Designing a minibinder against an Mrr-like domain-containing protein

A tryptophan on a long helix marks one end of the binding site on this target, a restriction system protein from Chloroflexota that contains an Mrr-like N-terminal domain. Nothing here is measured: every structure and every effect on binding is a computed prediction.

The target sequence, possibly just one domain of the protein: MNDRDVMPAFDMLMEELDAIVTHLNQQGAQLMQAKEYAQAREVIVKAEAVLAFQAKVKALQEEWVRLSVSSSKKTPRKKQPGQRVMTTMLKQGLRTPNEAFMLPILQALVQLGGSGRVIEVLDRVERMMKEQLNKYDYESLPSNPKELRWRNNAQWARLNLVQAGYLASDSPRGIWEISEAGRALVLEAKE

The starting binder, 65 residues long: MSFKKLLGKLSKEERKILIKIFELLLELRKEFPDHPIFQGLEEKFYDNTGVDMDEVEEAFEEAAQ

In silico complex, binder last:
Amino acid sequence: MNDRDVMPAFDMLMEELDAIVTHLNQQGAQLMQAKEYAQAREVIVKAEAVLAFQAKVKALQEEWVRLSVSSSKKTPRKKQPGQRVMTTMLKQGLRTPNEAFMLPILQALVQLGGSGRVIEVLDRVERMMKEQLNKYDYESLPSNPKELRWRNNAQWARLNLVQAGYLASDSPRGIWEISEAGRALVLEAKE
Amino acid sequence: MSFKKLLGKLSKEERKILIKIFELLLELRKEFPDHPIFQGLEEKFYDNTGVDMDEVEEAFEEAAQ
């Protein structure tokens, strides 16, 4: 990993923390609408902690940039964020939506005996969805050229499945596990 | 690339910044243990950087001994 590889890692962390905050805000709003105020307060506290964490990451990113400027005549230039965002937004309507991965993930886990490593699960999901996945699904993220869009979207679908109770919330790192509710959903889908 | 090998390739100032990032990620792990949202963050971090947070945690614990 060189200096240029470090900046993409900072960008990735900032993007993922933003996405986590967005998800928590949506969850909190739903809990408030359902009058689940205690749970909503817990989600708000969590969102505040993530925002504080993100601020610390951003400060370190800025410090890294200052070191690059002070130690070199060459100025590292980042891609224009606005252009990247617009390209992503235009292509998002052509990609397989996050929700489309939810049932395939559960089905893959049942085929694996109820749990599996992320790579094993996503390999099966790809095979199940090969006629649905298109060239836009196989594009790399602008902020992270090592990650394919469909894999990123599938991982967001996994998060939704955990929040909905269809996947276990206490799985070992890198392991996805189906819950009893998830198994029931797979059985219902066969009908 | 291993965590310790990565640090050896950097300047003193650059190592300080990366160590602070790793410290922040370990704080997040400790504050939200086994939380699926933050497990997902660590998985994506590993996929994008090759840095395993178990290895980082072990190295920091060894340094604290």

The binder's second helix lies along target F53, L60 and that tryptophan, W64. The following loop passes target K46, and the third helix rests against target M12, L13, E16 and I20. Each round mutates the parent sequence, meaning the best design so far, and is compared with it. Mutations are always in the binder.

Round 1. Let's talk about E14I. Binder E14, in the second helix, lies against target W64, close to the like charge of target D3. The mutation is predicted to hurt binding badly. The variant has no reliable pose, so its contacts cannot be read. Any relief of charge repulsion seems outweighed, perhaps because isoleucine fits poorly here. It is dropped.

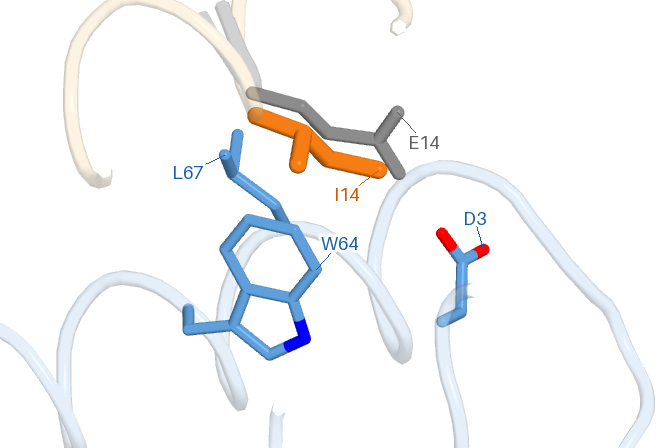
E14I near target D3, W64 and L67, with the old side chain gray, the new one orange and target residues blue. These views use one predicted model apiece and draw its polar contacts as dashes; only those that persist from model to model count as bonds in the text.

Round 2. H35D changes a loop histidine that touches and hydrogen-bonds to target K46. It is predicted to be highly beneficial and enters the parent sequence. The aspartate forms a salt bridge with K46, and binder F38 shifts from target I20 to that lysine. A full negative charge is probably a better partner for lysine than a mostly neutral histidine.

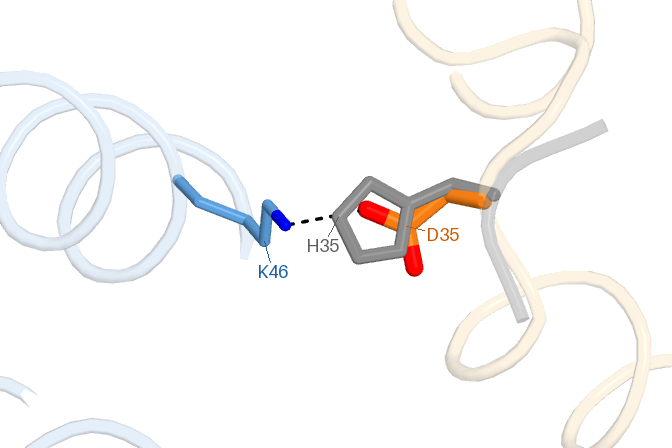
H35D beside target K46.

Round 3. D52G removes the side chain of a loop residue with no steady target contact. Predicted binding deteriorates, so the aspartate stays. Glycine makes no contact either, but the pose shifts and binder I37 leaves target L159. The effect may be indirect, through the conformation of the loop.

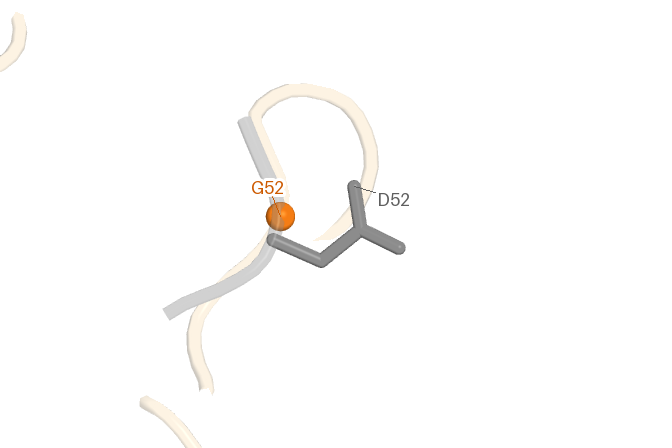
D52G, with no target residue close enough to draw.

Round 4. D34N+D35S+D52A replaces three loop aspartates, of which only D35 holds the target, at K46. With these in place, predicted binding falls sharply, and the set is discarded. None of the new residues makes a steady contact, and binder F38 also loses K46. The missing salt bridge is the obvious suspect, though the mutations cannot be separated.

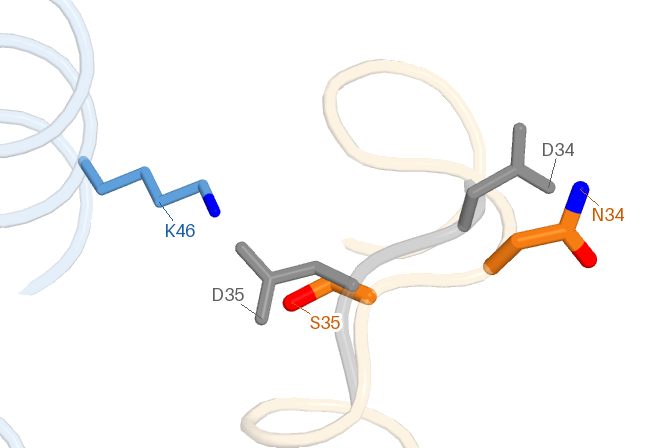
D35S and D34N near target K46.

Round 5. I17H+Q39V+G40W alters I17, which sits among target L60, E63, W64 and L67, and two third-helix residues without steady contacts. In this variant, modelled recognition is poorer than in the parent sequence, which is retained. Binder H17 hydrogen-bonds to the backbone of L60 but loses L67. Binder V39 grazes target R173, while W40 reaches target I20, Q155 and W156. A polar ring in a greasy patch may cost more than these additions return, but no single mutation can be blamed.

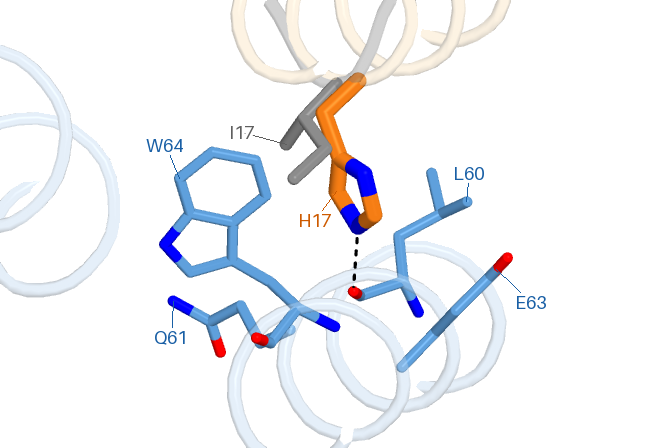
I17H among target L60, Q61, E63 and W64.

Round 6. Y46F takes the hydroxyl off a third-helix tyrosine with no steady target contact. Our model suggests that this hinders recognition, so tyrosine stays. The phenylalanine makes no steady contact either. The pose shifts, with binder I17 losing target L67 and binder F45 moving from target M12 to A9 and F10. The contacts do not explain why the hydroxyl matters.

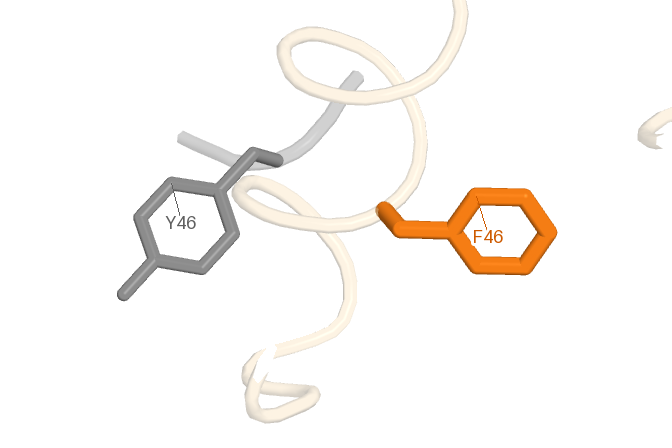
Y46F, with no target residue within drawing range.

Round 7. Consider E13I, at a second-helix glutamate that leans on target L67. It is predicted to hurt binding severely and is set aside. The isoleucine touches both target W64 and L67, while binder I21 loses target V57. Possibly the branched side chain disturbs how the helix seats.

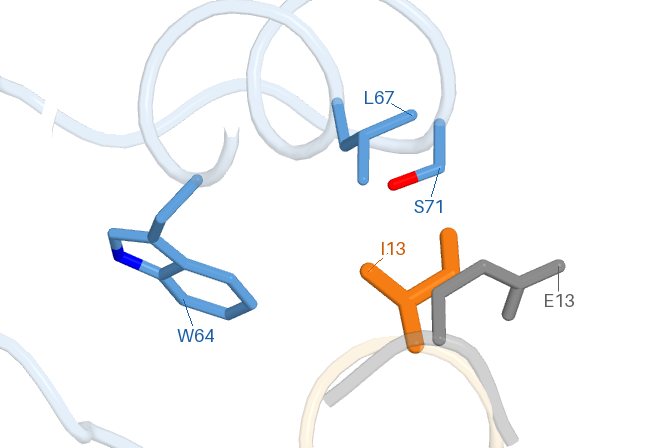
E13I near target W64, L67 and S71.

Round 8. I17G strips away the side chain nestled among target L60, E63, W64 and L67. It is predicted to be strongly detrimental and is not kept. No dependable pose emerges. Glycine would leave this hydrophobic patch uncovered and may weaken the helix. Together with the histidine variant, this suggests the position needs nonpolar bulk.

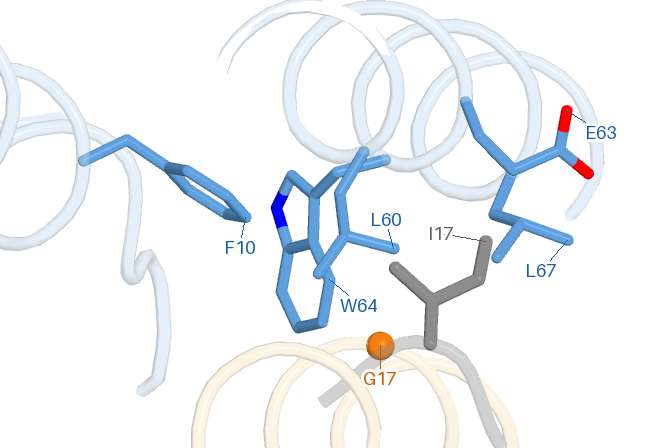
I17G facing target F10, L60, E63, W64 and L67.

Round 9. E14V returns to the glutamate resting on target W64. Predicted binding deteriorates against the parent sequence, so E14 remains. Valine touches target D3, V6 and W64, but along the same helix, binder E13, I17 and I21 lose target L67, L60 and V57, respectively. Valine and isoleucine both branch next to the backbone, which may suit this helical position poorly.

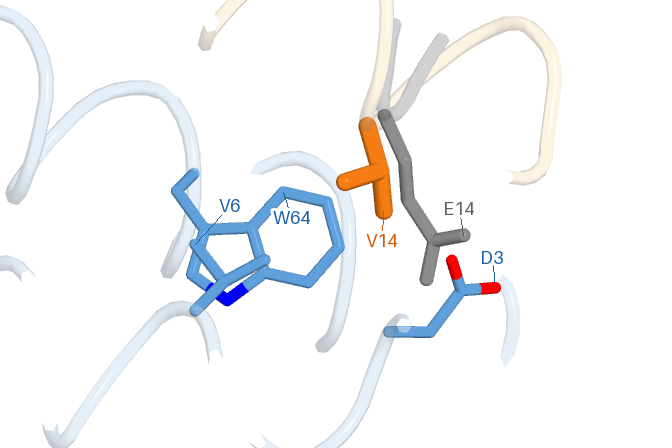
E14V beside target D3, V6 and W64.

Round 10. T49H enlarges a third-helix threonine that only brushes target R4 and A9. With it in place, predicted binding falls steeply, and threonine is retained. The histidine presses against target P8, A9 and M12, and the pose shifts. The ring probably needs more room than the original arrangement offers.

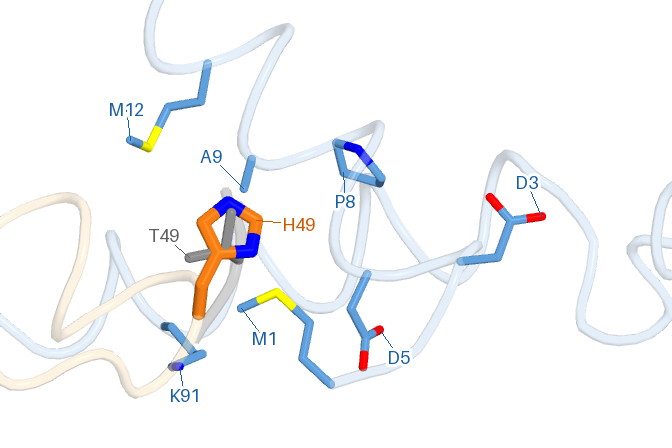
T49H near target M1, P8, A9 and M12.

Round 11. D54R reverses a charge in the fourth helix, at a position with no steady target contact. Modelled recognition improves, and the mutation joins the parent sequence. The arginine has no steady partner either. Elsewhere, binder L6, F22 and L41 gain target V6, F10 and L17, respectively, while binder I37 and F45 each lose a contact. The benefit looks indirect, and its cause is unclear.

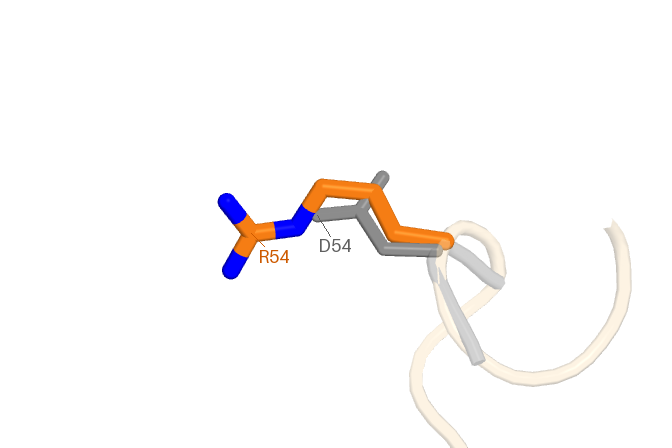
D54R, with no target residue near enough to show.

Round 12. I21L reshapes a second-helix side chain that contacts target M7, F10, V57 and L60. Our model suggests that it enhances recognition, and it is carried forward. Leucine trades M7 for target L13 and keeps the others, while the pose shifts and binder F45 regains target M12. Moving the branch outward probably fits this hydrophobic groove better, and leucine also favors a helix.

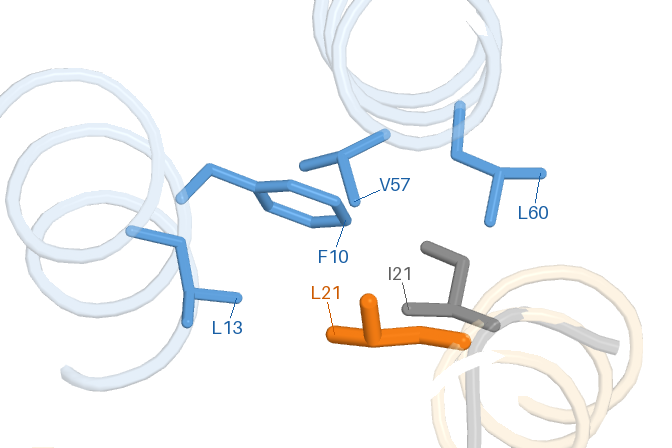
I21L among target F10, L13, V57 and L60.

Round 13. Now take L10F+L25F+D47L. Binder L10, in a loop, touches target W64; L25, in the second helix, touches target F53; and D47, in the third, has no steady partner. The combination is predicted to help binding and becomes the parent sequence. In a shifted pose, binder F10 adds target N2, D3 and V6, binder F25 adds target L13, and binder L47 finds target V118. Greater hydrophobic coverage is a plausible reason, but the credit belongs to the set.

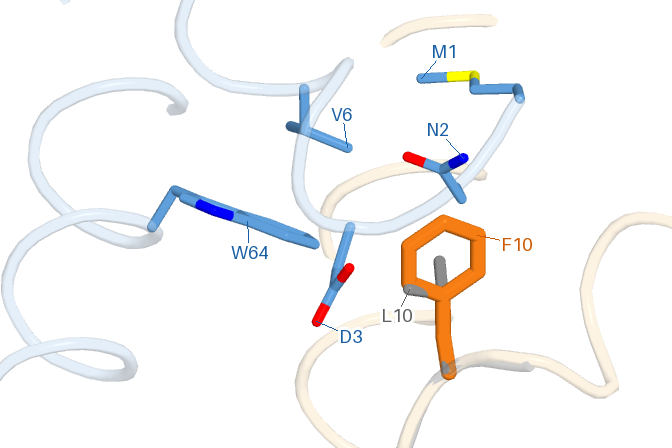
L10F beside target M1, N2, D3, V6 and W64.

Round 14. L24Y replaces a second-helix leucine lying on target F53 and K56. It is predicted to be roughly neutral, so the parent sequence stands. Tyrosine also reaches target L60, and binder E27 forms a salt bridge with K56, but binder L41 loses target L13. There seems to be room for a ring, with no net benefit.

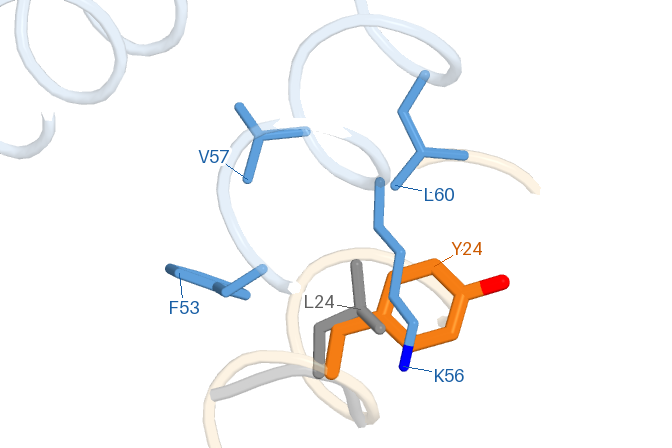
L24Y against target F53, K56, V57 and L60.

Round 15. L24V+F32N+E42V changes that same leucine, the loop phenylalanine on target K46 and A49, and a third-helix glutamate now salt-bridged to target R173. Predicted binding deteriorates greatly, and the set is dropped. Binder V24 keeps target F53 and K56, but N32 and V42 have no steady contacts, and the pose moves. The lost aromatic packing and the lost charge pair could both contribute.

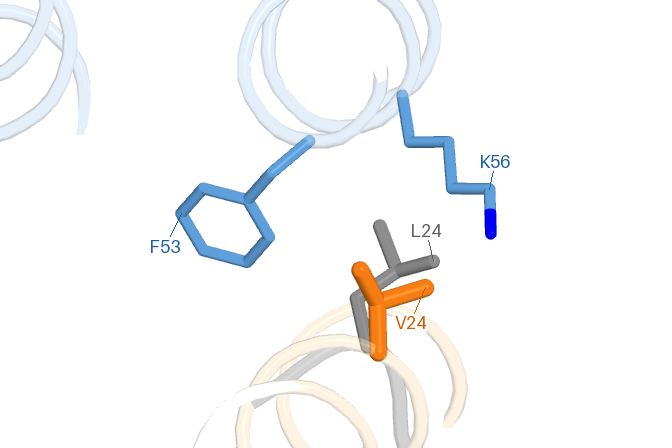
L24V beside target F53 and K56.

Round 16. D52P revisits the loop aspartate, which in the current parent sequence forms a salt bridge with target R173. With proline in place, predicted binding falls heavily, so D52 stays. Proline makes no steady contact, and binder Q39 loses its backbone hydrogen bond to R173. Since glycine was unfavorable even before the bridge appeared, the aspartate may support the loop's shape as well as supply charge.

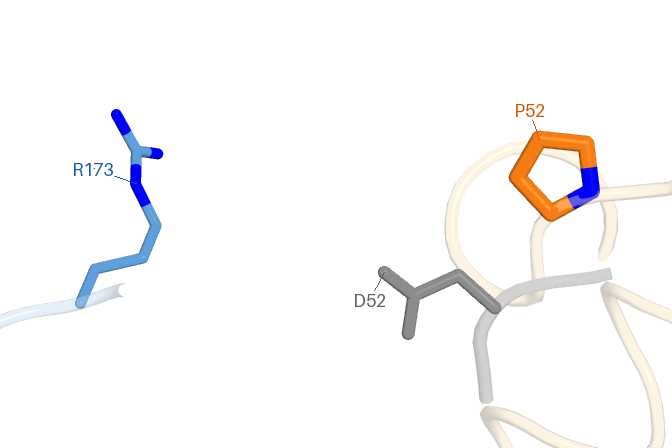
D52P near target R173.

Round 17. E42D shortens the glutamate paired with target R173 by one methylene. In this variant, modelled recognition is poorer, and E42 is retained. Aspartate keeps the charge but has no steady contact, apparently falling short of the arginine. Valine also lost this partner, so both length and charge seem to matter.

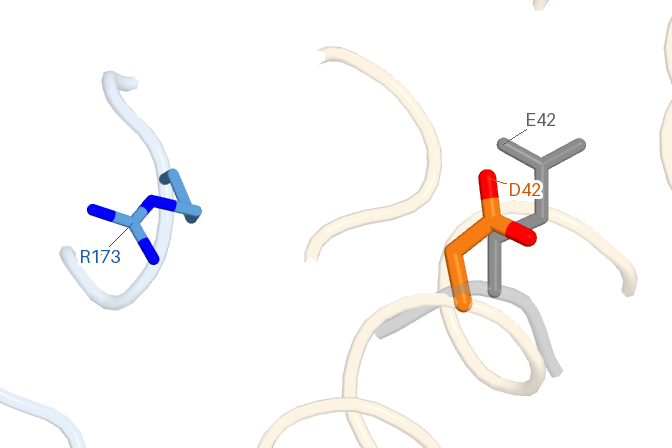
E42D near target R173.

Round 18. D35L puts a hydrocarbon side chain in place of the aspartate bridged to target K46. Our model suggests that this greatly hinders recognition, and it is not adopted. Leucine touches target L24, K46 and V50, and binder D34 takes over the salt bridge. However, the pose shifts, and binder L21 and F25 both lose target L13. Aspartate at 35 probably helps position the whole binder, as histidine, serine and leucine appear less able to do.

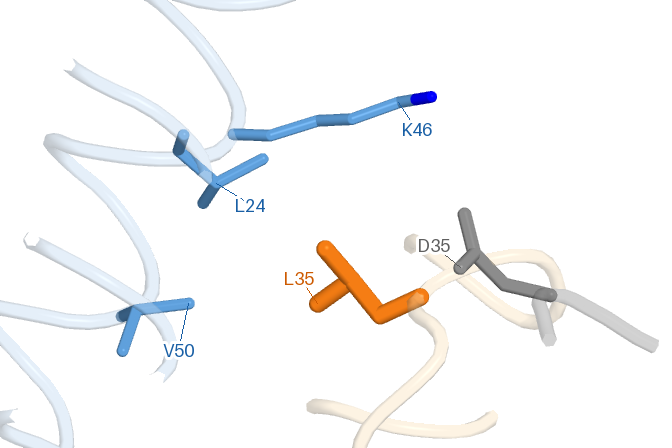
D35L among target L24, K46 and V50.

The best design overall comes from round 13 and carries L10F+I21L+L25F+H35D+D47L+D54R. It is predicted to bind far better than the starting binder, with a confidently modelled interface.

Its sequence: MSFKKLLGKFSKEERKILIKLFELFLELRKEFPDDPIFQGLEEKFYLNTGVDMREVEEAFEEAAQ

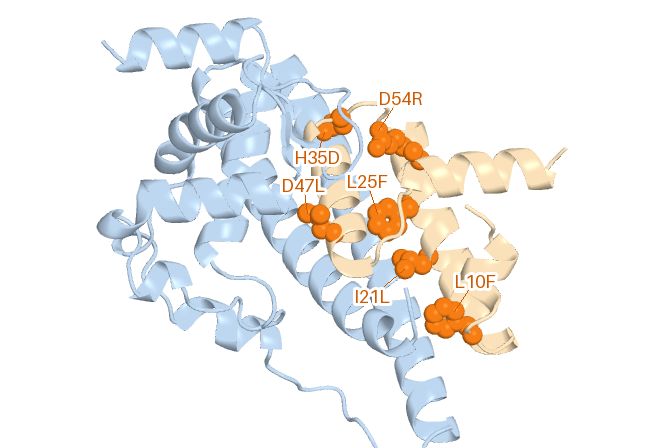
The final complex, with the target pale blue, the binder pale orange and side chains that differ from the start as orange spheres.

The predictions favor a hydrophobic center flanked by well-placed acids. Binder position 17 needs nonpolar bulk against target L60, W64 and L67. Position 21 prefers leucine to isoleucine against target F10, L13 and L60, while 24 accepts leucine or tyrosine on target F53. Phenylalanines at 10 and 25 and leucine at 47 are favored as a group. Binder F32, F38, L41 and F45 extend the packing, though none was tested alone.

Around this center, the predictions favor aspartate at 35 for target K46, and glutamate at 42 with aspartate at 52 for target R173. Arginine at 54 and tyrosine at 46 are preferred for reasons the contacts leave open. They argue against branched hydrophobic replacements for binder E13 and E14, glycine at 17, histidine at 49, and removing or shortening the acids that reach K46 and R173. An added contact is often a poor bargain when the second helix loses part of its seat in exchange.